The target is a phage protein from Eubacterium.

Target sequence: MNIEVKIVEYLNKNGFKAYANVPSDRPNSFVTVERTGGSNDSVVIDRPTVAIQAWADKRLSASELAYSIRDALIGMVSEVNICKVSINSIYNYPDPESGSNRYQLVVDFVTT

Starting nanobody binder, numbered sequentially along its chain: EVQLVESGGGLVQAGGSLRLSCVASGITVSTDRLAWYRQPPGNERDWVATIISDIIMYADSVKGRFTVSRDNAKNTLYLQMNSLEPEDTATYYCWDLRNNIWGQGTLVTVSS

This is the structural model for those sequences.
């Protein structure tokens, strides 16, 4: 399964404006999703690591958005082929190019 | 106990405006994560807008026409709907993201 697509679809259904890429016409607040790694234990089990960024106009607003995303992602274990969702870390991660306010979640999944 | 009560729905002509209210109890509108959804006749619920603290996100279909606001003294969330189209016909729901609590809905009908 493409975990990036699955997460973007799930978040948009659950009240977040999520993208796989930073859109050219950026909202004031939005979410981006990128698979950064992971490993396969077998041909049927995938263990992706995904970076999810919460973008906002203010640093503390980005933090609040990130915690809202965390709460939504925990419920993703109810989705088909999602076996486990583990929130690895949440931290301040301003965009070095633009200096935009951003928080990052690092999330480990187990999928089939 | 969390309770959400929507009101302000009705019949309006295309191009018109309508303001929906969601009165909350058991939560604080200023600090909680709230969303507007709508369910067109015979279809699934669609996300409309989300407010988290000072973050507001809109679905593309309503951006620029709909505005979310709140009145903390009345513990009420509002949805101002302008430039209404027949495709906006739906039952509108207020949703508390954290507690997964829905209101009973208010019907909006937009005639051509």
């Amino acid at each position: 399964m493409n975990i990036e697509v699955k997460i973007v679809e799930y978040l948009n259904k659950n009240g977040f404006k999520a993208y796989a890429n930073v859109p050219s016409d950026r909202p004031n607040s939005f979410v981006t999703v990128e698979r950064t790694g992971g490993s396969n234990d077998s041909v049927v089990i995938d263990r992706p690591t995904v970076a999810i960024q919460a973008w906002a106009d203010k640093r503390l607003s980005a933090s609040e958005l990130a915690y809202s995303i965390r709460d939504a992602l925990i419920g993703m274990v109810s989705e088909v082929n999602i076996c486990k969702v583990s929130i690895n870390s949440i931290y301040n991660y301003p965009d070095p190019e633009s200096g935009s306010n951003r928080y990052q979640l690092v999330v480990d999944f187990v999928t089939t | 106990e969390v309770q959400l009560v929507e009101s302000g729905g009705g019949l309006v002509q295309a191009g018109g405006s309508l303001r929906l209210s969601c009165v909350a109890s058991g939560i604080t509108v200023s600090t909680d994560r709230l969303a507007w959804y709508r369910q067109p006749p015979g279809n699934e619920r669609d996300w409309v807008a989300t407010i988290i603290s000072d973050i507001i996100m809109y679905a593309d279909s309503v951006k620029g026409r709909f505005t979310v606001s709140r009145d903390n003294a009345k513990n009420t969330l509002y949805l101002q709907m302008n430039s209404l189209e027949p495709e906006d016909t739906a039952t509108y729901y207020c949703w508390d993201l954290r507690n997964n609590i829905w209101g009973q809905g208010t019907l909006v009908t937009v005639s051509s």

All structures and outcomes here are computed, and none has been measured.

The binder's Ser53, in CDR2, hydrogen-bonds to the target's Glu64. Should mutating serine 53 to arginine make it bind worse than the starting template? No, predicted binding is about the same. Arginine forms a salt bridge with Glu64, perhaps just trading one exposed polar contact for another. The template stays.

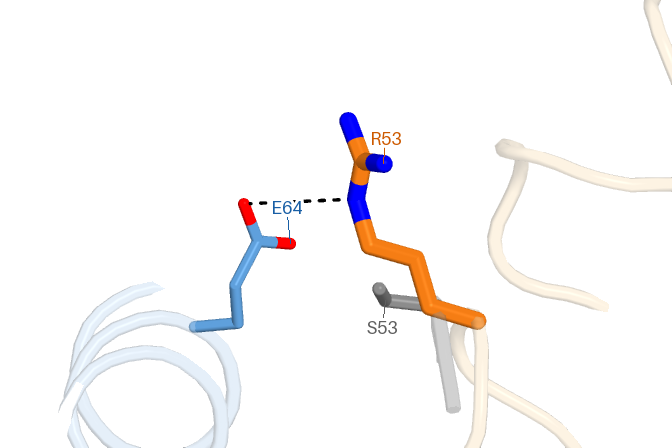
Serine 53 to arginine near target Glu64, with the old side chain gray, the new one orange and target residues blue. Here and below, any dashes link polar atoms that lie close in one sampled model; a bond that most other predictions lack is treated as absent in the text.

Is the binder improved by mutating isoleucine 52 to phenylalanine, at a CDR2 position that grazes the target's Phe16, Leu65 and Ser68? It appears not: predicted binding worsens sharply. No reliable pose emerges, possibly because the ring is too bulky.

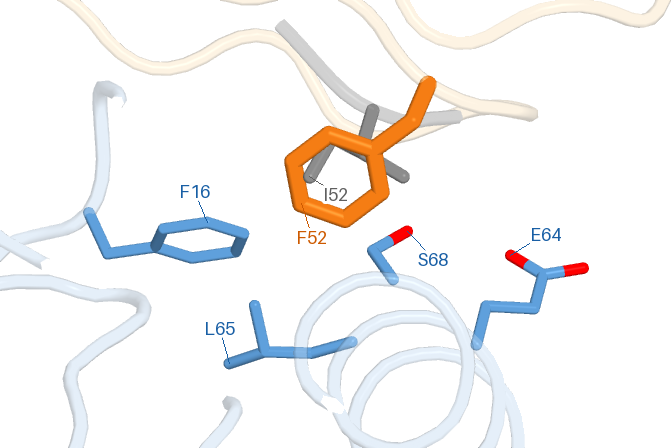
Isoleucine 52 to phenylalanine, with target Phe16, Glu64, Leu65 and Ser68.

In CDR2, Met57 rests against the target's Phe16, Lys17 and Ser29. What's the verdict on methionine 57 to asparagine? Unfavorable: much weaker predicted binding, with no dependable placement. A short polar amide probably covers this partly greasy surface poorly.

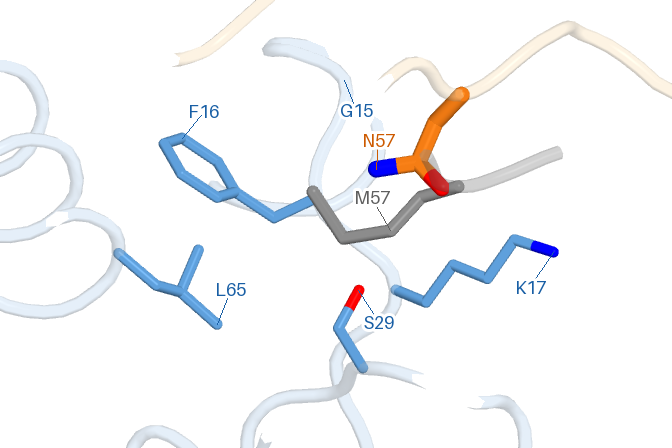
Methionine 57 to asparagine, with target Phe16, Lys17 and Ser29.

Leu97, in CDR3, only brushes the target's Asn14 and Phe16. Does binding rise after mutating leucine 97 to glutamine? Yes, it is predicted to rise. Glutamine hydrogen-bonds to the target's Ser68, while the binder's Arg33 gives up its own bond to that serine. An amide seems to suit this polar spot on the helix, and the variant becomes the template.

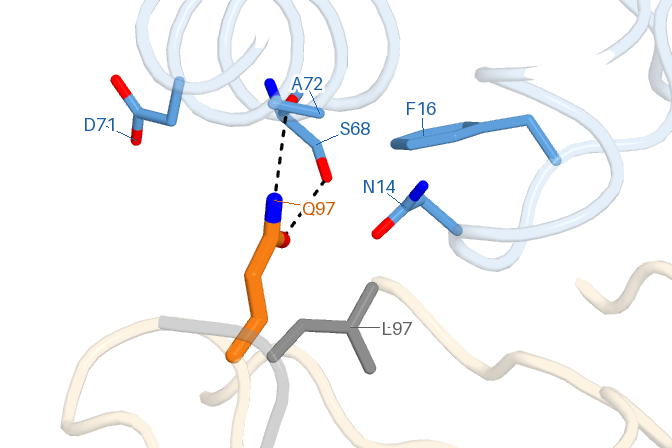
Leucine 97 to glutamine, with target Asn14, Phe16 and Ser68.

Thr50, in CDR2, hydrogen-bonds to the backbone of the target's Gly15. Should the threonine 50 to glutamine variant bind worse than the template? Yes, far worse in the prediction, which leaves its position uncertain. Glutamine can also donate hydrogen bonds but may be too long for so close an approach.

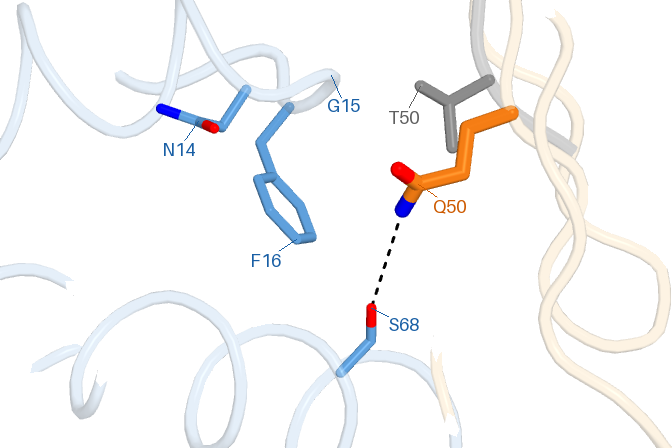
Threonine 50 to glutamine, with target Asn14, Gly15 and Phe16.

In the present template, Met57 lies against the target's Phe16, Lys17 and Leu65. Does mutating methionine 57 to isoleucine improve the binder? It appears not: modelled binding drops steeply, and no convincing complex forms. Being hydrophobic seems insufficient, perhaps because a short, branched side chain lacks methionine's reach.

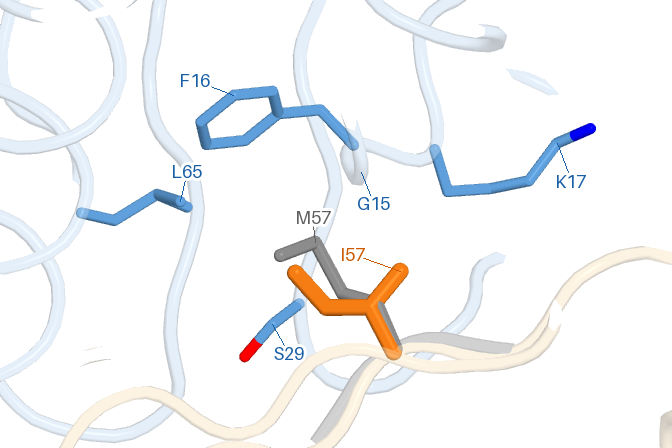
Methionine 57 to isoleucine, laid onto the earlier pose, with target Phe16, Lys17 and Leu65.

Ile55, in CDR2, nestles against the target's Ser29, Ser61 and Leu65. What's the verdict on isoleucine 55 to leucine? Unfavorable: weaker predicted binding. Leucine keeps the same partners, but the binder's Met57 loses touch with the target's Lys17. Moving the branch point may disturb neighboring packing.

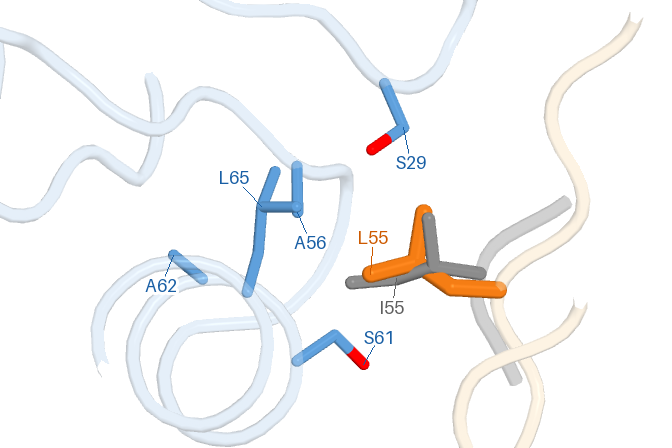
Isoleucine 55 to leucine, with target Ser29, Ser61 and Leu65.

The template's Ile52 lightly touches the target's Phe16, Glu64, Leu65 and Ser68. Does binding rise after mutating isoleucine 52 to valine? No, it is predicted to fall a long way, with no trustworthy pose. Since both larger and smaller side chains fare badly, exact shape may matter.

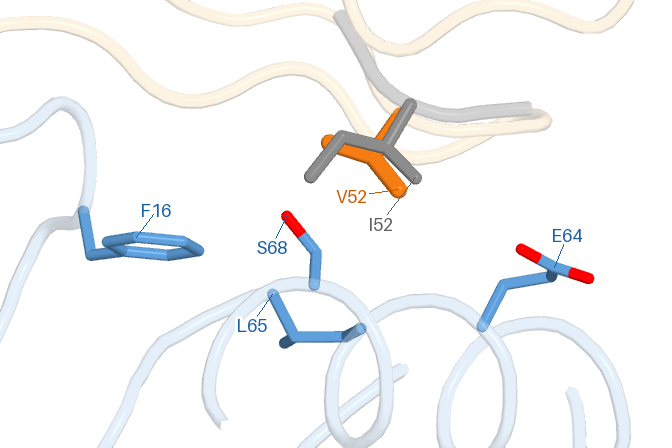
Isoleucine 52 to valine, laid onto the earlier pose, with target Phe16, Glu64, Leu65 and Ser68.

With those same light contacts at stake, should the isoleucine 52 to tyrosine variant bind worse than the template? Yes, it is expected to bind much worse, and its placement is unresolved. Like phenylalanine, tyrosine may crowd the site, and its hydroxyl brings no rescue.

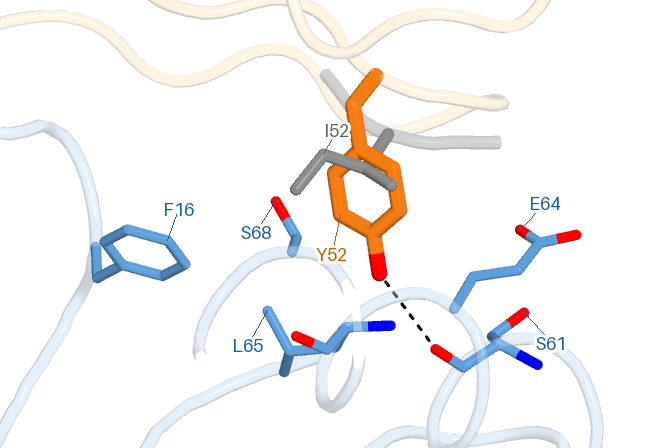
Isoleucine 52 to tyrosine, with target Phe16, Glu64, Leu65 and Ser68.

Asp54, in CDR2, forms a salt bridge with the target's Lys58 and a hydrogen bond with its Ser61. Is the binder improved by mutating aspartate 54 to asparagine? It appears not: predicted binding worsens. Asparagine merely skims Ser61, and the binder's Gln97 loses its bond to the target's Ser68. The likely cost is giving up aspartate's contacts without a replacement.

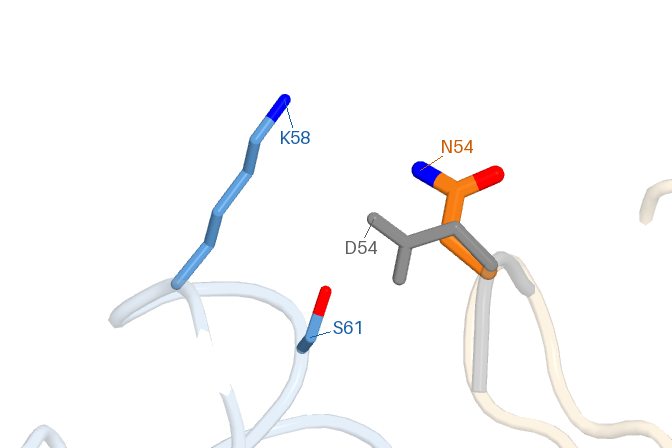
Aspartate 54 to asparagine, with target Lys58 and Ser61.

What's the verdict on methionine 57 to phenylalanine, where methionine meets the target's Phe16, Lys17 and Leu65? Favorable: stronger predicted binding. The ring keeps those partners and also reaches Ser29 and Phe30, probably covering the patch more fully than methionine, asparagine or isoleucine can.

Elsewhere, the binder's Arg33 settles against the target's Tyr67, and its Ile52 against Leu65 and Ser68, though its Tyr37 loses a hydrogen bond to the target's Lys13 backbone. This variant is the new template.

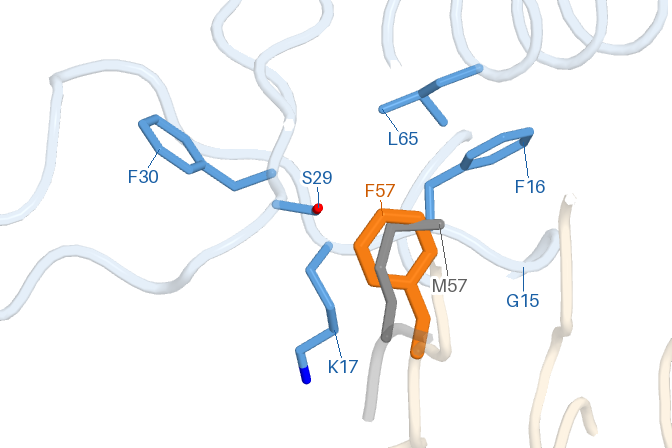
Methionine 57 to phenylalanine, with target Phe16, Lys17, Ser29, Phe30 and Leu65.

Asp54 still pairs with the target's Lys58 and Ser61. Does binding rise after mutating aspartate 54 to histidine? No, predicted binding stays about flat, and the template is unchanged. Histidine leans against Lys58, which may offset the lost polar bonds and suggests that a negative charge is dispensable.

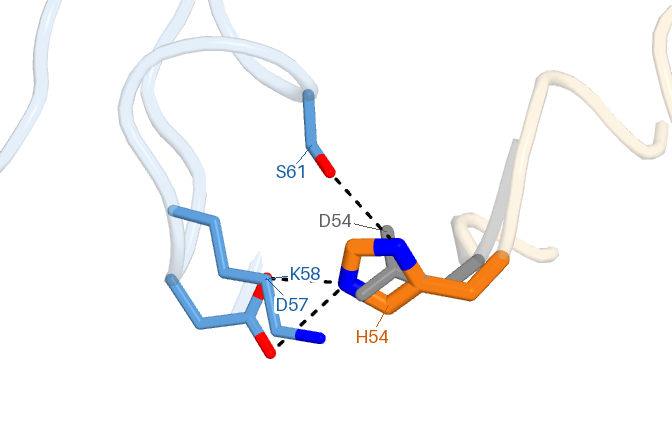
Aspartate 54 to histidine, with target Asp57, Lys58 and Ser61.

Ser53 now makes only glancing contact with the target's Ser61 and Glu64. Should the serine 53 to glutamate variant bind worse than the template? Yes, far worse by prediction, with no settled pose. Repulsion from Glu64 is plausible, and would fit the tolerance for arginine here.

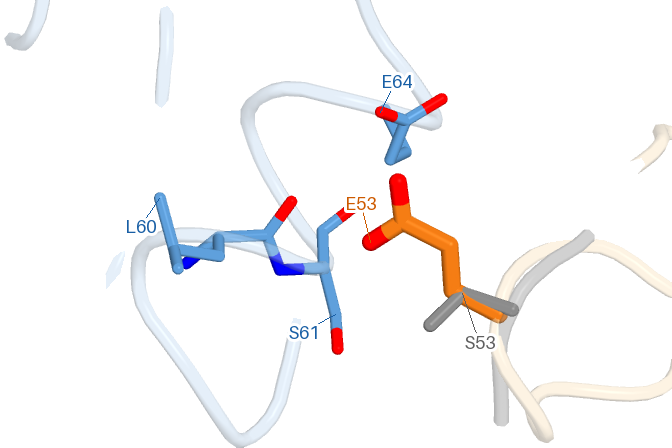
Serine 53 to glutamate, laid onto the earlier pose, with target Leu60, Ser61 and Glu64.

Gln97 sits against the target's Ser68, hydrogen-bonding to its side chain and backbone. Is the binder improved by mutating glutamine 97 to isoleucine? It appears not: computed binding worsens greatly. Isoleucine makes no lasting target contact. The binder's Ile52 gains the target's Phe16 but loses Leu65, and its Arg33 leaves the target's Tyr67. Like the original leucine, isoleucine cannot supply glutamine's hydrogen bonds, which probably explains much of the drop.

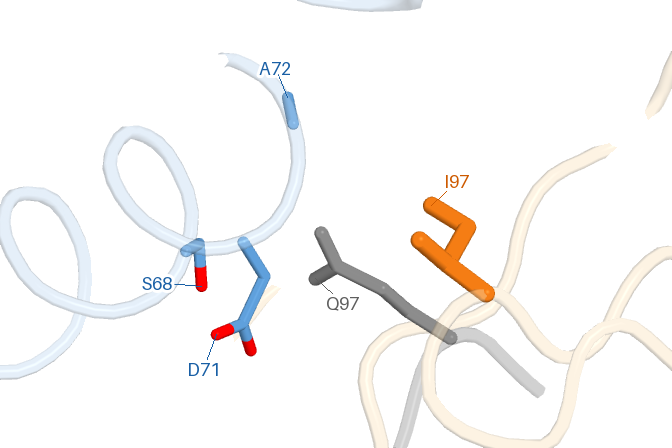
Glutamine 97 to isoleucine, with target Ser68, Asp71 and Ala72.

The template's Ile52 fits against the target's Glu64, Leu65 and Ser68. What's the verdict on isoleucine 52 to threonine? Unfavorable: far weaker predicted binding, without a credible pose. Threonine keeps the branching but is smaller and more polar, again suggesting a need for isoleucine's particular fit.

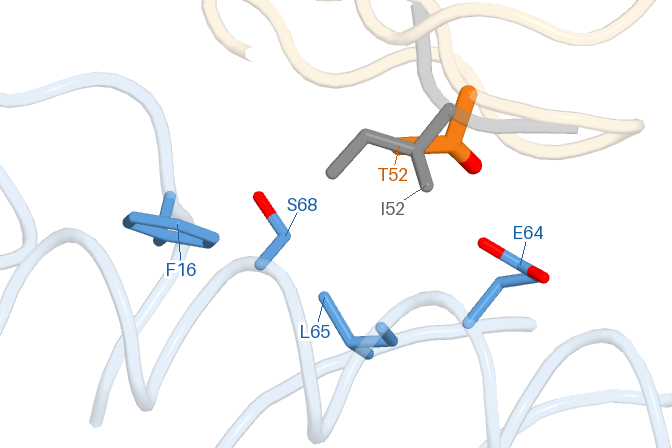
Isoleucine 52 to threonine, laid onto the earlier pose, with target Glu64, Leu65 and Ser68.

Does binding rise after mutating aspartate 54 to glycine, at the position bonded to the target's Lys58 and Ser61? No, it is predicted to fall heavily, and the binder finds no clear placement. Unlike histidine, glycine offers no substitute contact, and it may also loosen the loop.

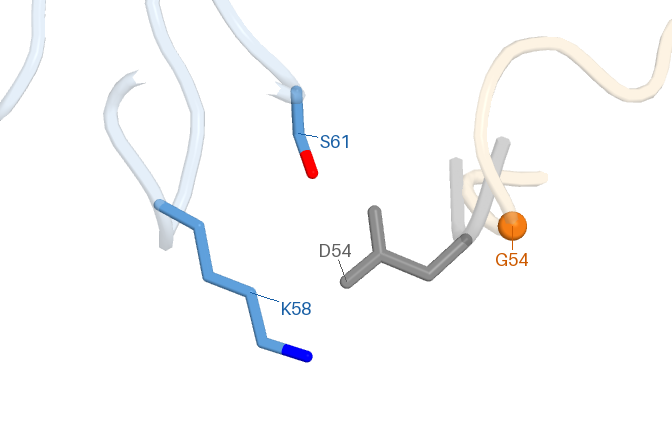
Aspartate 54 to glycine, laid onto the earlier pose, with target Lys58 and Ser61.

Should mutating serine 53 to leucine, where serine just grazes the target's Ser61 and Glu64, make binding worse than the template's? No, it is predicted to be better, and the mutation is kept. Leucine lies along Glu64, perhaps covering its hydrocarbon stem without adding charge. However, the binder's Ile52 loses the target's Leu65 and Ser68, and its Asp54 loses the salt bridge to Lys58, so contacts only partly explain the gain.

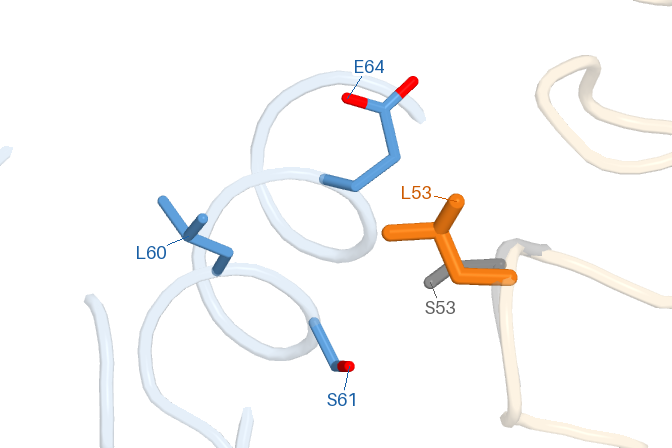
Serine 53 to leucine, with target Leu60, Ser61 and Glu64.

This design, carrying Leu53, Phe57 and Gln97, is the best overall. It has a confidently modelled interface and is predicted to bind far better than the start.

Final sequence: EVQLVESGGGLVQAGGSLRLSCVASGITVSTDRLAWYRQPPGNERDWVATIILDIIFYADSVKGRFTVSRDNAKNTLYLQMNSLEPEDTATYYCWDQRNNIWGQGTLVTVSS

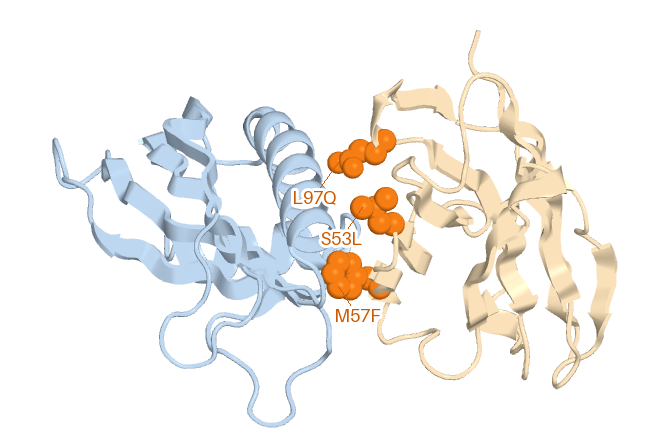
The final complex, with the target pale blue, the binder pale orange and side chains that differ from the start as orange spheres.

For this target, the predictions favor hydrophobic CDR2 side chains of particular shapes: phenylalanine at 57 over the target's Phe16, Phe30 and Leu65, isoleucine at 55 and 52, and leucine at 53 against the target's Glu64. They also favor well-placed hydrogen bonds, from the binder's Thr50 to the target's Gly15 backbone and from Gln97 to the target's Ser68. Position 54 accepts aspartate or histidine near the target's Lys58 and Ser61.

Other contacts are modelled but never varied. The binder's Trp47 covers target residues 15 to 17, and salt bridges join its Arg33 to the target's Glu64 and Asp71, Arg98 to Glu64, and Asp60 to Lys17.

The predictions argue against aromatic or smaller residues at 52, glutamate at 53, glycine or asparagine at 54, glutamine at 50, leucine at 55, asparagine or isoleucine at 57, and branched hydrophobic residues at 97.